# Side-chain changes in a nanobody designed against a bacterial DUF488 domain-containing protein

The nanobody covered a largely helical surface of a bacterial DUF488 domain-containing protein, where hydrophobic side chains lay beside a C-terminal stretch rich in arginine and lysine. All structures and binding outcomes were computed, and none of the binders was made or assayed.

Target sequence: MPVKTFQIGSPRGSREGLRIGAVRFLPRGVRKQDYARRDLFDVWFPVLAPSRKLLRALKNKDFTAAVRKSFFARYKKEMLASTDAKQAIELLARLGKRTDISVGCYCADEHMCHRSVLHALIRRAARKRM

Starting nanobody sequence: QVQLVESGGGLVQAGGSLRLSCAASGFTLDNALTAWYRQAPGKEREWVAAIDLLFDTIRYADSVKGRFTISRDNAKNTVYLQMNSLKPEDTAVYYCNVEELGIGTPDKEYWGQGTQVTVSA

Here is the predicted structure of the unmutated complex.
């Protein structure tokens, strides 16, 4: 079963399974007990979120194709340089073969969000059993 | 133009060694999943070994574990398959396969044309 992506706060789709929120910051003004009920996420998983430093580097920048390419490259480097992040990606890759799971972030457009990079990394980690 | 070129095949007696090379041009292997496959006459293509430079992982088929070693030379943009203790059943055309990571798109896949390995008894 392939791992899916979602936008935090969107209505749940079929076969999303467990919603894993790969974000640095929790939603404001929402109690933790309400996250799942409000279609945010089931698990907060910041180990797979961009660092605060990387997010600050995007402040005051237009999110052009060039800035996006640089942000995606830096996010990928952060994930692959972290043992904890690599092990988390491996765990999700193996779990996705056994049950429905999805990874998500706040952005409406998947192509403008680190979740597209994370999805690709999880897909690649699943391929190492060829 | 993207190309994968295998080399290093040939005829060798059982117990001998060969080193296969897969050289990439037109793209870098830095983030690639590179694999060797082989196909003997009348058989299906089978996976032999893989190296994933994103996750620093290497895997081998059980039939070649301990005899074959996959490695990479970043400066030459080349992946190698060192084949030791060769057996007649290792006789096949060996193919290099590369998957380039897709972000928000499907991965891109490339195949070489193959190099013949023949192991005589």
């Amino acid at each position: 079963m392939p791992v899916k992506t979602f936008q935090i706060g969107s209505p749940r789709g079929s076969r999303e399974g467990l919603r894993i929120g790969a974000v640095r910051f929790l939603p404001r003004g929402v109690r933790k007990q309400d996250y799942a009920r409000r279609d945010l996420f089931d698990v907060w998983f910041p180990v797979l979120a961009p660092s605060r430093k990387l997010l600050r580097a995007l402040k005051n920048k237009d999110f052009t194709a060039a800035v996006r390419k640089s942000f995606f490259a830096r996010y990928k480097k952060e994930m692959l340089a972290s043992t904890d992040a690599k092990q988390a990606i491996e765990l999700l890759a193996r779990l996705g073969k056994r049950t429905d799971i999805s990874v998500g972030c706040y952005c409406a457009d998947e192509h403008m969000c680190h979740r597209s990079v994370l999805h690709a990394l999880i897909r690649r980690a699943a391929r190492k059993r060829m | 133009q993207v190309q994968l070129v295998e080399s290093g095949g040939g005829l060798v007696q059982a117990g001998g060694s060969l080193r296969l090379s897969c050289a990439a041009s037109g793209f870098t292997l830095d983030n690639a999943l590179t694999a060797w496959y082989r196909q003997a006459p009348g058989k299906e293509r089978e996976w032999v070994a893989a190296i994933d430079l994103l996750f620093d992982t290497i895997r081998y088929a059980d039939s070649v574990k301990g005899r074959f070693t996959i490695s990479r030379d970043n400066a030459k943009n080349t992946v190698y398959l060192q084949m030791n203790s060769l057996k007649p059943e290792d006789t096949a055309v060996y193919y290099c396969n590369v998957e380039e990571l897709g972000i928000g798109t499907p991965d891109k896949e490339y195949w070489g044309q193959g190099t013949q390995v023949t192991v005589s008894a």

In the starting model, all three complementarity-determining regions (CDRs) of the binder converged on target Arg124. Binder Phe55 and Ile103 rested on separate hydrophobic patches, while binder Asp52, Glu99 and Asp107 formed salt bridges with target Arg124, Arg127 and Arg123, respectively. Each variant carried several changes and was compared with the baseline, the best design up to that point.

## 1. Positions 57, 59 and 107

With serine in place of Thr57, lysine in place of Arg59 and serine in place of Asp107 on the binder, predicted binding fell below the baseline. Binder Arg59 had hydrogen-bonded to the backbone of target Lys128, whereas lysine only grazed that residue and its neighbor Arg129. Binder Ser107 lost the salt bridge to target Arg123, and position 57 remained peripheral. Either lost polar contact could explain the decline, and the starting design was kept.

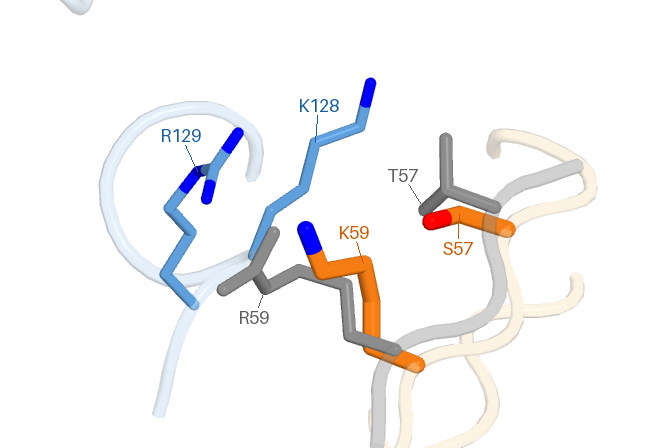
Lysine in place of Arg59 and serine in place of Thr57 near target Lys128 and Arg129, with old side chains gray, new ones orange and target residues blue. Throughout, dashed lines are the polar contacts of just the one model drawn; the text goes by what most predictions agree on, which may be fewer bonds.

## 2. Positions 33, 59 and 101

Phenylalanine in place of Leu33, glycine in place of Arg59 and serine in place of Leu101 were together strongly unfavorable for predicted binding. Both leucines had lain against target Arg124, with binder Leu101 also reaching target Ala120. The variant could not be placed reliably on the target, so disrupted packing around that arginine is only an inference.

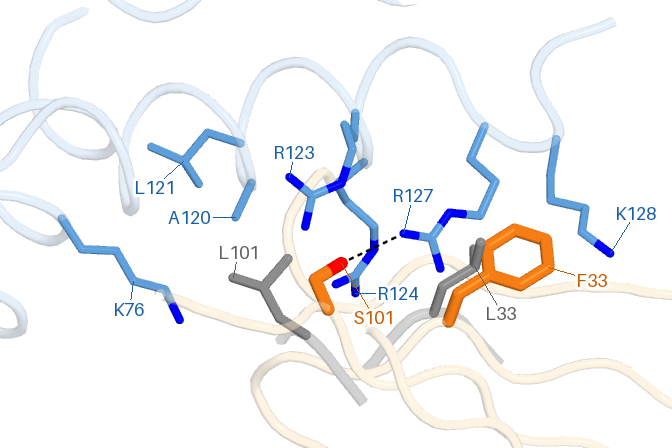
Serine in place of Leu101 and phenylalanine in place of Leu33, with target Ala120, Arg124 and Arg127.

## 3. Positions 59 and 107

Against the baseline, the variant with tyrosine in place of Arg59 and tryptophan in place of Asp107 lost heavily on predicted affinity. The original residues had made polar contacts with target Lys128 and Arg123. No dependable binding mode emerged, although an uncharged tryptophan could not have preserved the aspartate's salt bridge.

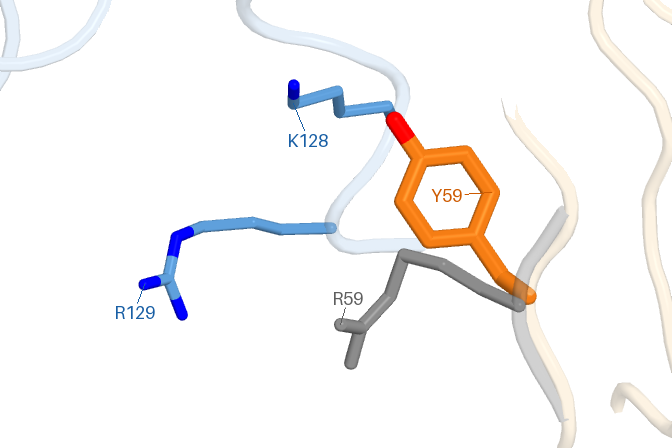
Tyrosine in place of Arg59, overlaid on the baseline pose near target Lys128 and Arg129.

## 4. Positions 31 and 103

Tyrosine in place of Asn31 and tryptophan in place of Ile103 sent predicted binding far below the baseline. Binder Asn31 had made a backbone hydrogen bond with target Arg124, and binder Ile103 had fitted against target Phe72, Ser116 and Val117. The rings may have been too bulky, but their placement was uncertain.

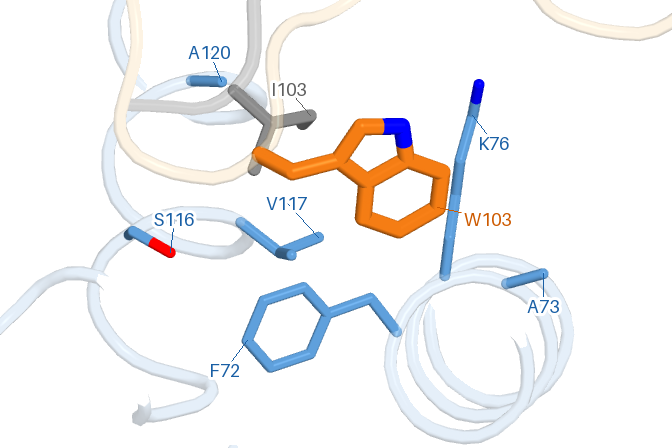
Tryptophan in place of Ile103, with target Phe72, Ser116 and Val117.

## 5. Positions 102 and 105

Isoleucine in place of Gly102, with asparagine in place of Thr105, was predicted to be highly unfavorable for binding. The CDR3 glycine had formed a backbone hydrogen bond with target Arg123, which the threonine only brushed. Glycine permits backbone conformations that β-branched residues resist, so loop distortion was plausible, though no reliable complex was available to show it.

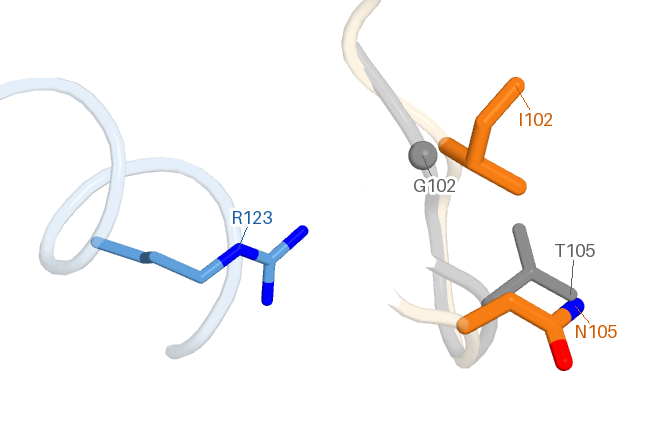
Isoleucine in place of Gly102 and asparagine in place of Thr105, beside target Arg123.

## 6. Positions 55, 99 and 103

The variant with leucine in place of Phe55, aspartate in place of Glu99 and valine in place of Ile103 trailed the baseline widely in computed affinity. Binder Phe55 had spanned target Leu80, Ile89, Leu121, Arg124 and Ala125. The new contacts were unresolved. However, every change shrank a side chain, possibly loosening both hydrophobic patches and the salt bridge to target Arg127.

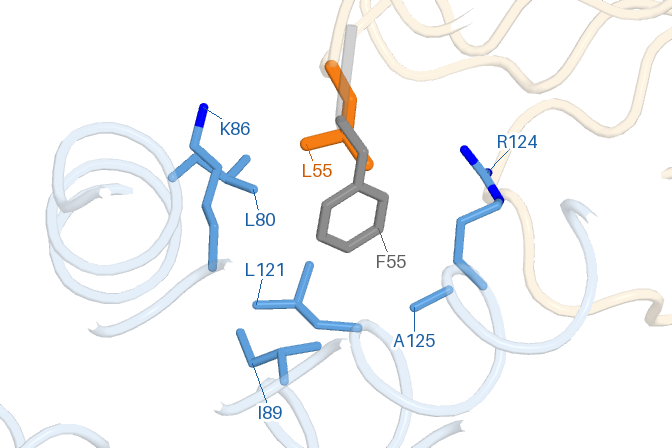
Leucine in place of Phe55, overlaid on the baseline pose with target Leu80, Ile89 and Leu121.

## 7. Positions 52 and 55

With serine in place of Asp52 and isoleucine in place of Phe55, predicted binding dropped sharply from the baseline. CDR2 gave up both the charge that had paired with target Arg124 and the ring that had covered the adjoining hydrophobic patch. Either loss could have mattered, and the variant had no well-defined pose.

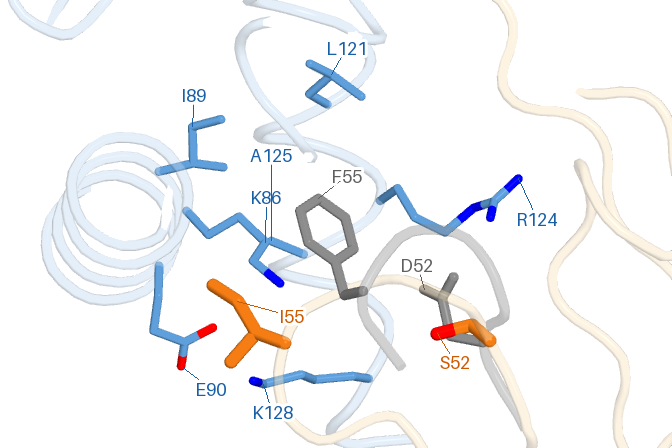
Isoleucine in place of Phe55 and serine in place of Asp52, overlaid on the baseline pose with target Ile89, Leu121 and Arg124.

## 8. Positions 31, 99 and 101

Aspartate in place of Asn31, aspartate in place of Glu99 and phenylalanine in place of Leu101 were jointly very unfavorable for modelled binding. All three original residues had contacted target Arg124, and their replacements could not be located with confidence. A shorter acid at binder position 99 or a rigid ring at 101 might have fitted poorly.

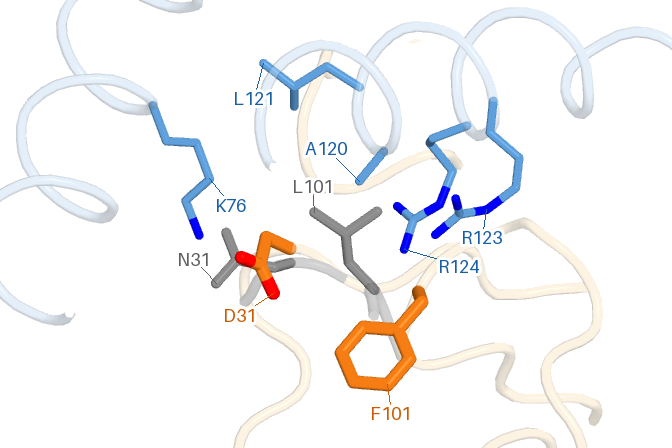
Phenylalanine in place of Leu101 and aspartate in place of Asn31, overlaid on the baseline pose with target Lys76, Ala120 and Arg124.

## 9. Positions 59, 104 and 107

Against the baseline, the variant with glycine in place of Arg59, serine in place of Gly104 and serine in place of Asp107 lost on predicted affinity. The hydrogen bond to target Lys128 and the salt bridge to target Arg123 disappeared, while binder Ser104 merely skimmed target His111. Variant 1 had lost the same two bonds, suggesting that at least one was useful.

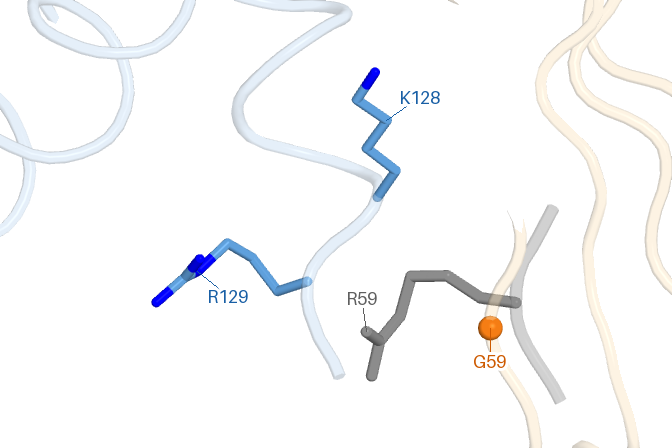
Glycine in place of Arg59, near target Lys128 and Arg129.

## 10. Positions 99 and 102

Aspartate in place of Glu99 and isoleucine in place of Gly102 lowered predicted binding greatly relative to the baseline. The original pair had tied CDR3 to target Arg123, Arg124 and Arg127. The new geometry was indeterminate, but reduced reach and a stiffer backbone were both possible causes.

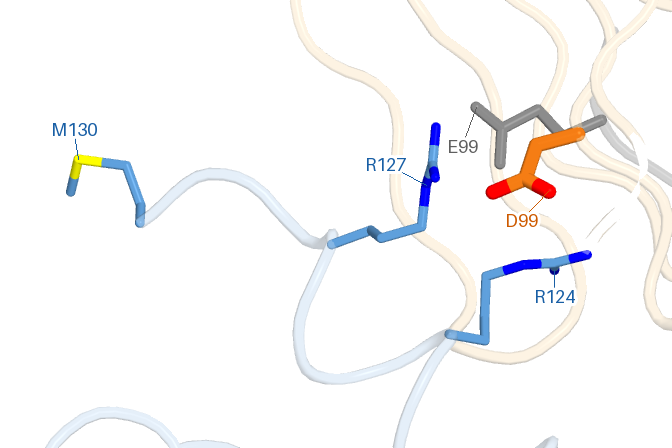
Aspartate in place of Glu99, with target Arg124, Arg127 and Met130.

## 11. Positions 103 and 104

Leucine in place of Ile103, with aspartate in place of Gly104, was strongly unfavorable for computed binding. The glycine had lightly touched target His111 and Ser116, next to the patch occupied by the isoleucine. Altered branching or a charge beside that nonpolar patch may have been responsible, but the model was too uncertain to tell.

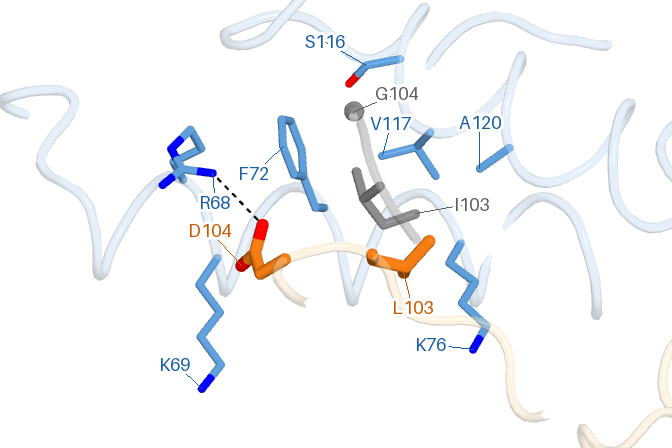
Leucine in place of Ile103 and aspartate in place of Gly104, with target Arg68, Phe72, Ser116 and Val117.

## 12. Positions 31, 100 and 104

Against the baseline, the variant with aspartate in place of Asn31, leucine in place of Glu100 and leucine in place of Gly104 won on predicted affinity. Binder Asp31 kept the backbone hydrogen bond to target Arg124 and added a salt bridge to target Lys76. Binder Leu104 settled against target Arg68, Phe72 and His111, supplying nonpolar surface that glycine lacked, whereas binder Leu100 made no persistent contact. Elsewhere, binder Leu33, Asp52 and Arg59 gained contact with target Met130.

The added packing and charge pairing probably helped, although no change was isolated. Binder Asp31 had also appeared in variant 8, so it did not ensure a gain. All three changes entered the new baseline.

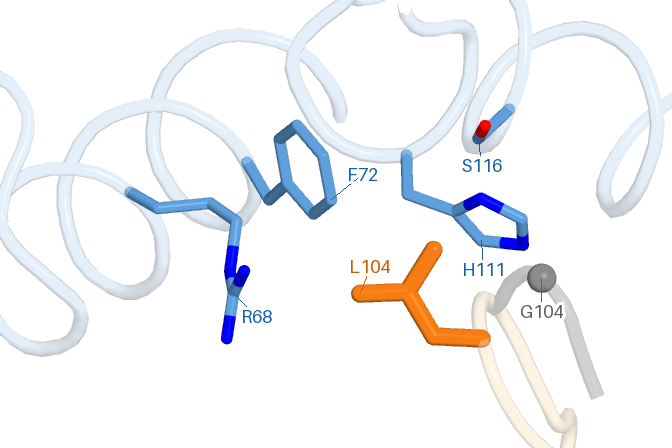
Leucine in place of Gly104, with target Arg68, Phe72, His111 and Ser116.

## 13. Positions 53 and 101

With alanine in place of Leu53 and methionine in place of Leu101, predicted binding rose above the baseline. Binder Leu101 had by then contacted only target Ala120, whereas methionine also reached target Lys76, Leu121 and Arg124. Its longer, unbranched chain probably followed this surface better. Binder Ala53 just grazed target Arg124, where leucine had made no stable contact. Binder Leu33 and Phe55 gained contacts with target Arg129 and Lys86, respectively. Both changes were carried forward.

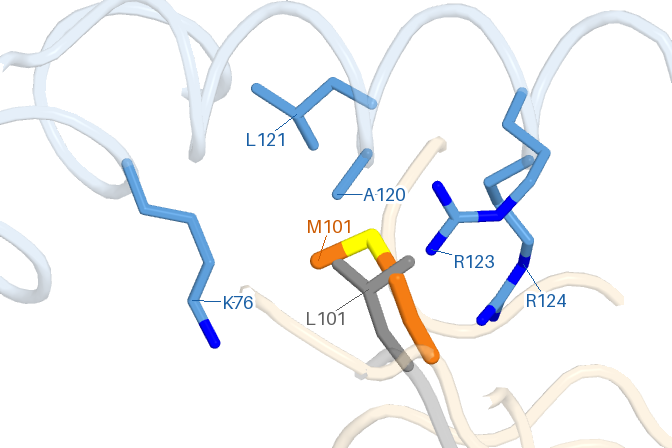
Methionine in place of Leu101, with target Lys76, Ala120, Leu121 and Arg124.

## 14. Positions 99, 102 and 109

Tryptophan in place of Glu99, tyrosine in place of Gly102 and tyrosine in place of Glu109 were together highly unfavorable for predicted binding. In the baseline, both glutamates formed salt bridges with target Arg129, and binder Glu99 also paired with target Arg127. No trustworthy complex was obtained, but neutral rings presumably suited this basic stretch less well. The baseline was retained.

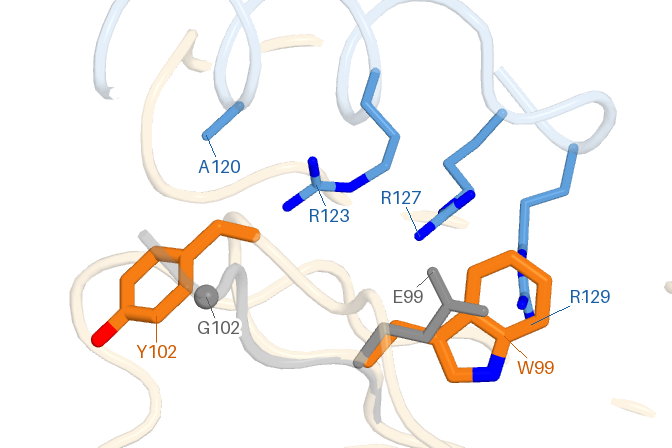
Tryptophan in place of Glu99 and tyrosine in place of Gly102, overlaid on the baseline pose with target Arg123, Arg127 and Arg129.

## 15. Positions 52, 54 and 57

The variant with tyrosine in place of Asp52, glutamate in place of Leu54 and tyrosine in place of Thr57 fell far short of the baseline in expected affinity. Binder Asp52 had paired with target Arg124, binder Leu54 had leaned on target Leu80 and Arg124, and the threonine had scarcely reached target Met130. Losing a salt bridge and putting a charge on a hydrophobic patch were plausible penalties, though the new arrangement was unclear.

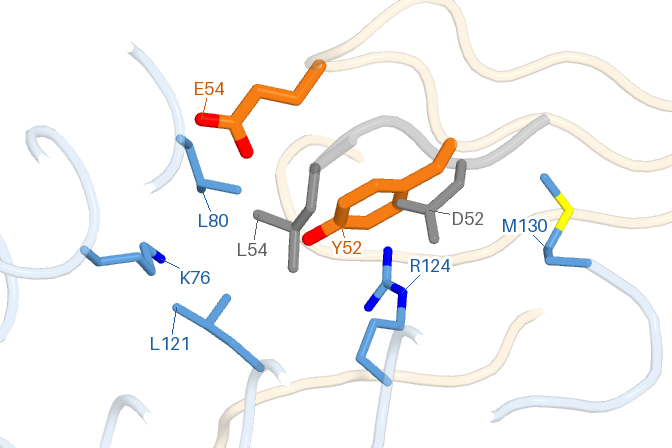
Glutamate in place of Leu54 and tyrosine in place of Asp52, overlaid on the baseline pose with target Leu80, Arg124 and Met130.

## 16. Positions 99, 103 and 104

Aspartate in place of Glu99, methionine in place of Ile103 and threonine in place of Leu104 left predicted binding far below the baseline. These changes shortened the acid serving target Arg127 and Arg129 and altered both side chains covering target Phe72. Without a credible pose, the loss could not be traced to either region.

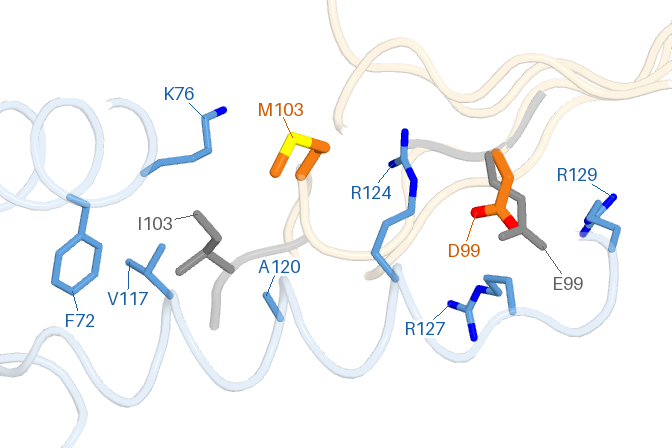
Methionine in place of Ile103 and aspartate in place of Glu99, overlaid on the baseline pose with target Phe72, Val117, Arg127 and Arg129.

## The resulting design

Variant 13 was the best design overall, with far better predicted binding than the start and a moderately confident modelled interface. It differed from the starting nanobody by Asp31, Ala53, Leu100, Met101 and Leu104.

Final nanobody sequence: QVQLVESGGGLVQAGGSLRLSCAASGFTLDDALTAWYRQAPGKEREWVAAIDALFDTIRYADSVKGRFTISRDNAKNTVYLQMNSLKPEDTAVYYCNVELMGILTPDKEYWGQGTQVTVSA

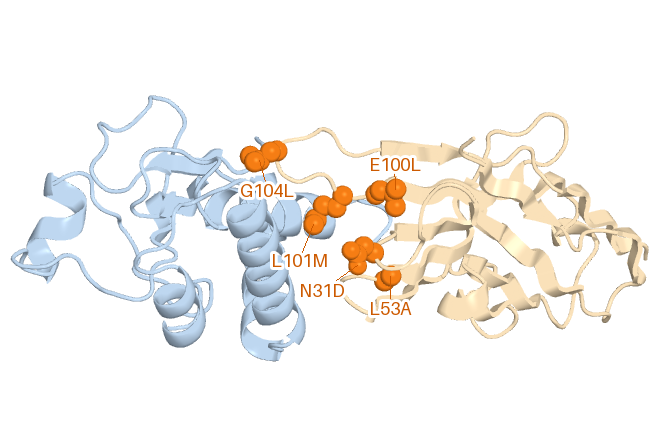
The final complex, with the target pale blue, the binder pale orange and side chains that differ from the start as orange spheres.

## What the predictions favored

The predictions favored nonpolar side chains fitted to the target's helices. Binder Leu54 and the aromatic Phe55 covered the patch around target Leu80, Ile89 and Leu121. A flexible methionine at binder position 101 lay over target Ala120, and binder Ile103 and Leu104 shared target Phe72.

Around these patches, the favored binder presented acids to the target's basic residues: Asp31 to Lys76, Asp52 to Arg124, Glu99 to Arg127 and Arg129, Asp107 to Arg123 and Arg127, and Glu109 to Arg129. It also kept Gly102 for a backbone hydrogen bond, and Leu33 and Arg59 against the target's C-terminal tail.

Because changes were always combined, the cautions for individual positions remain inferences. The predictions argued against neutralizing the interface acids, shortening binder Glu99, replacing its Phe55 or Ile103 even with other hydrophobic residues, and adding bulk at its Gly102. Every variant that introduced an aromatic ring was predicted to bind much more weakly.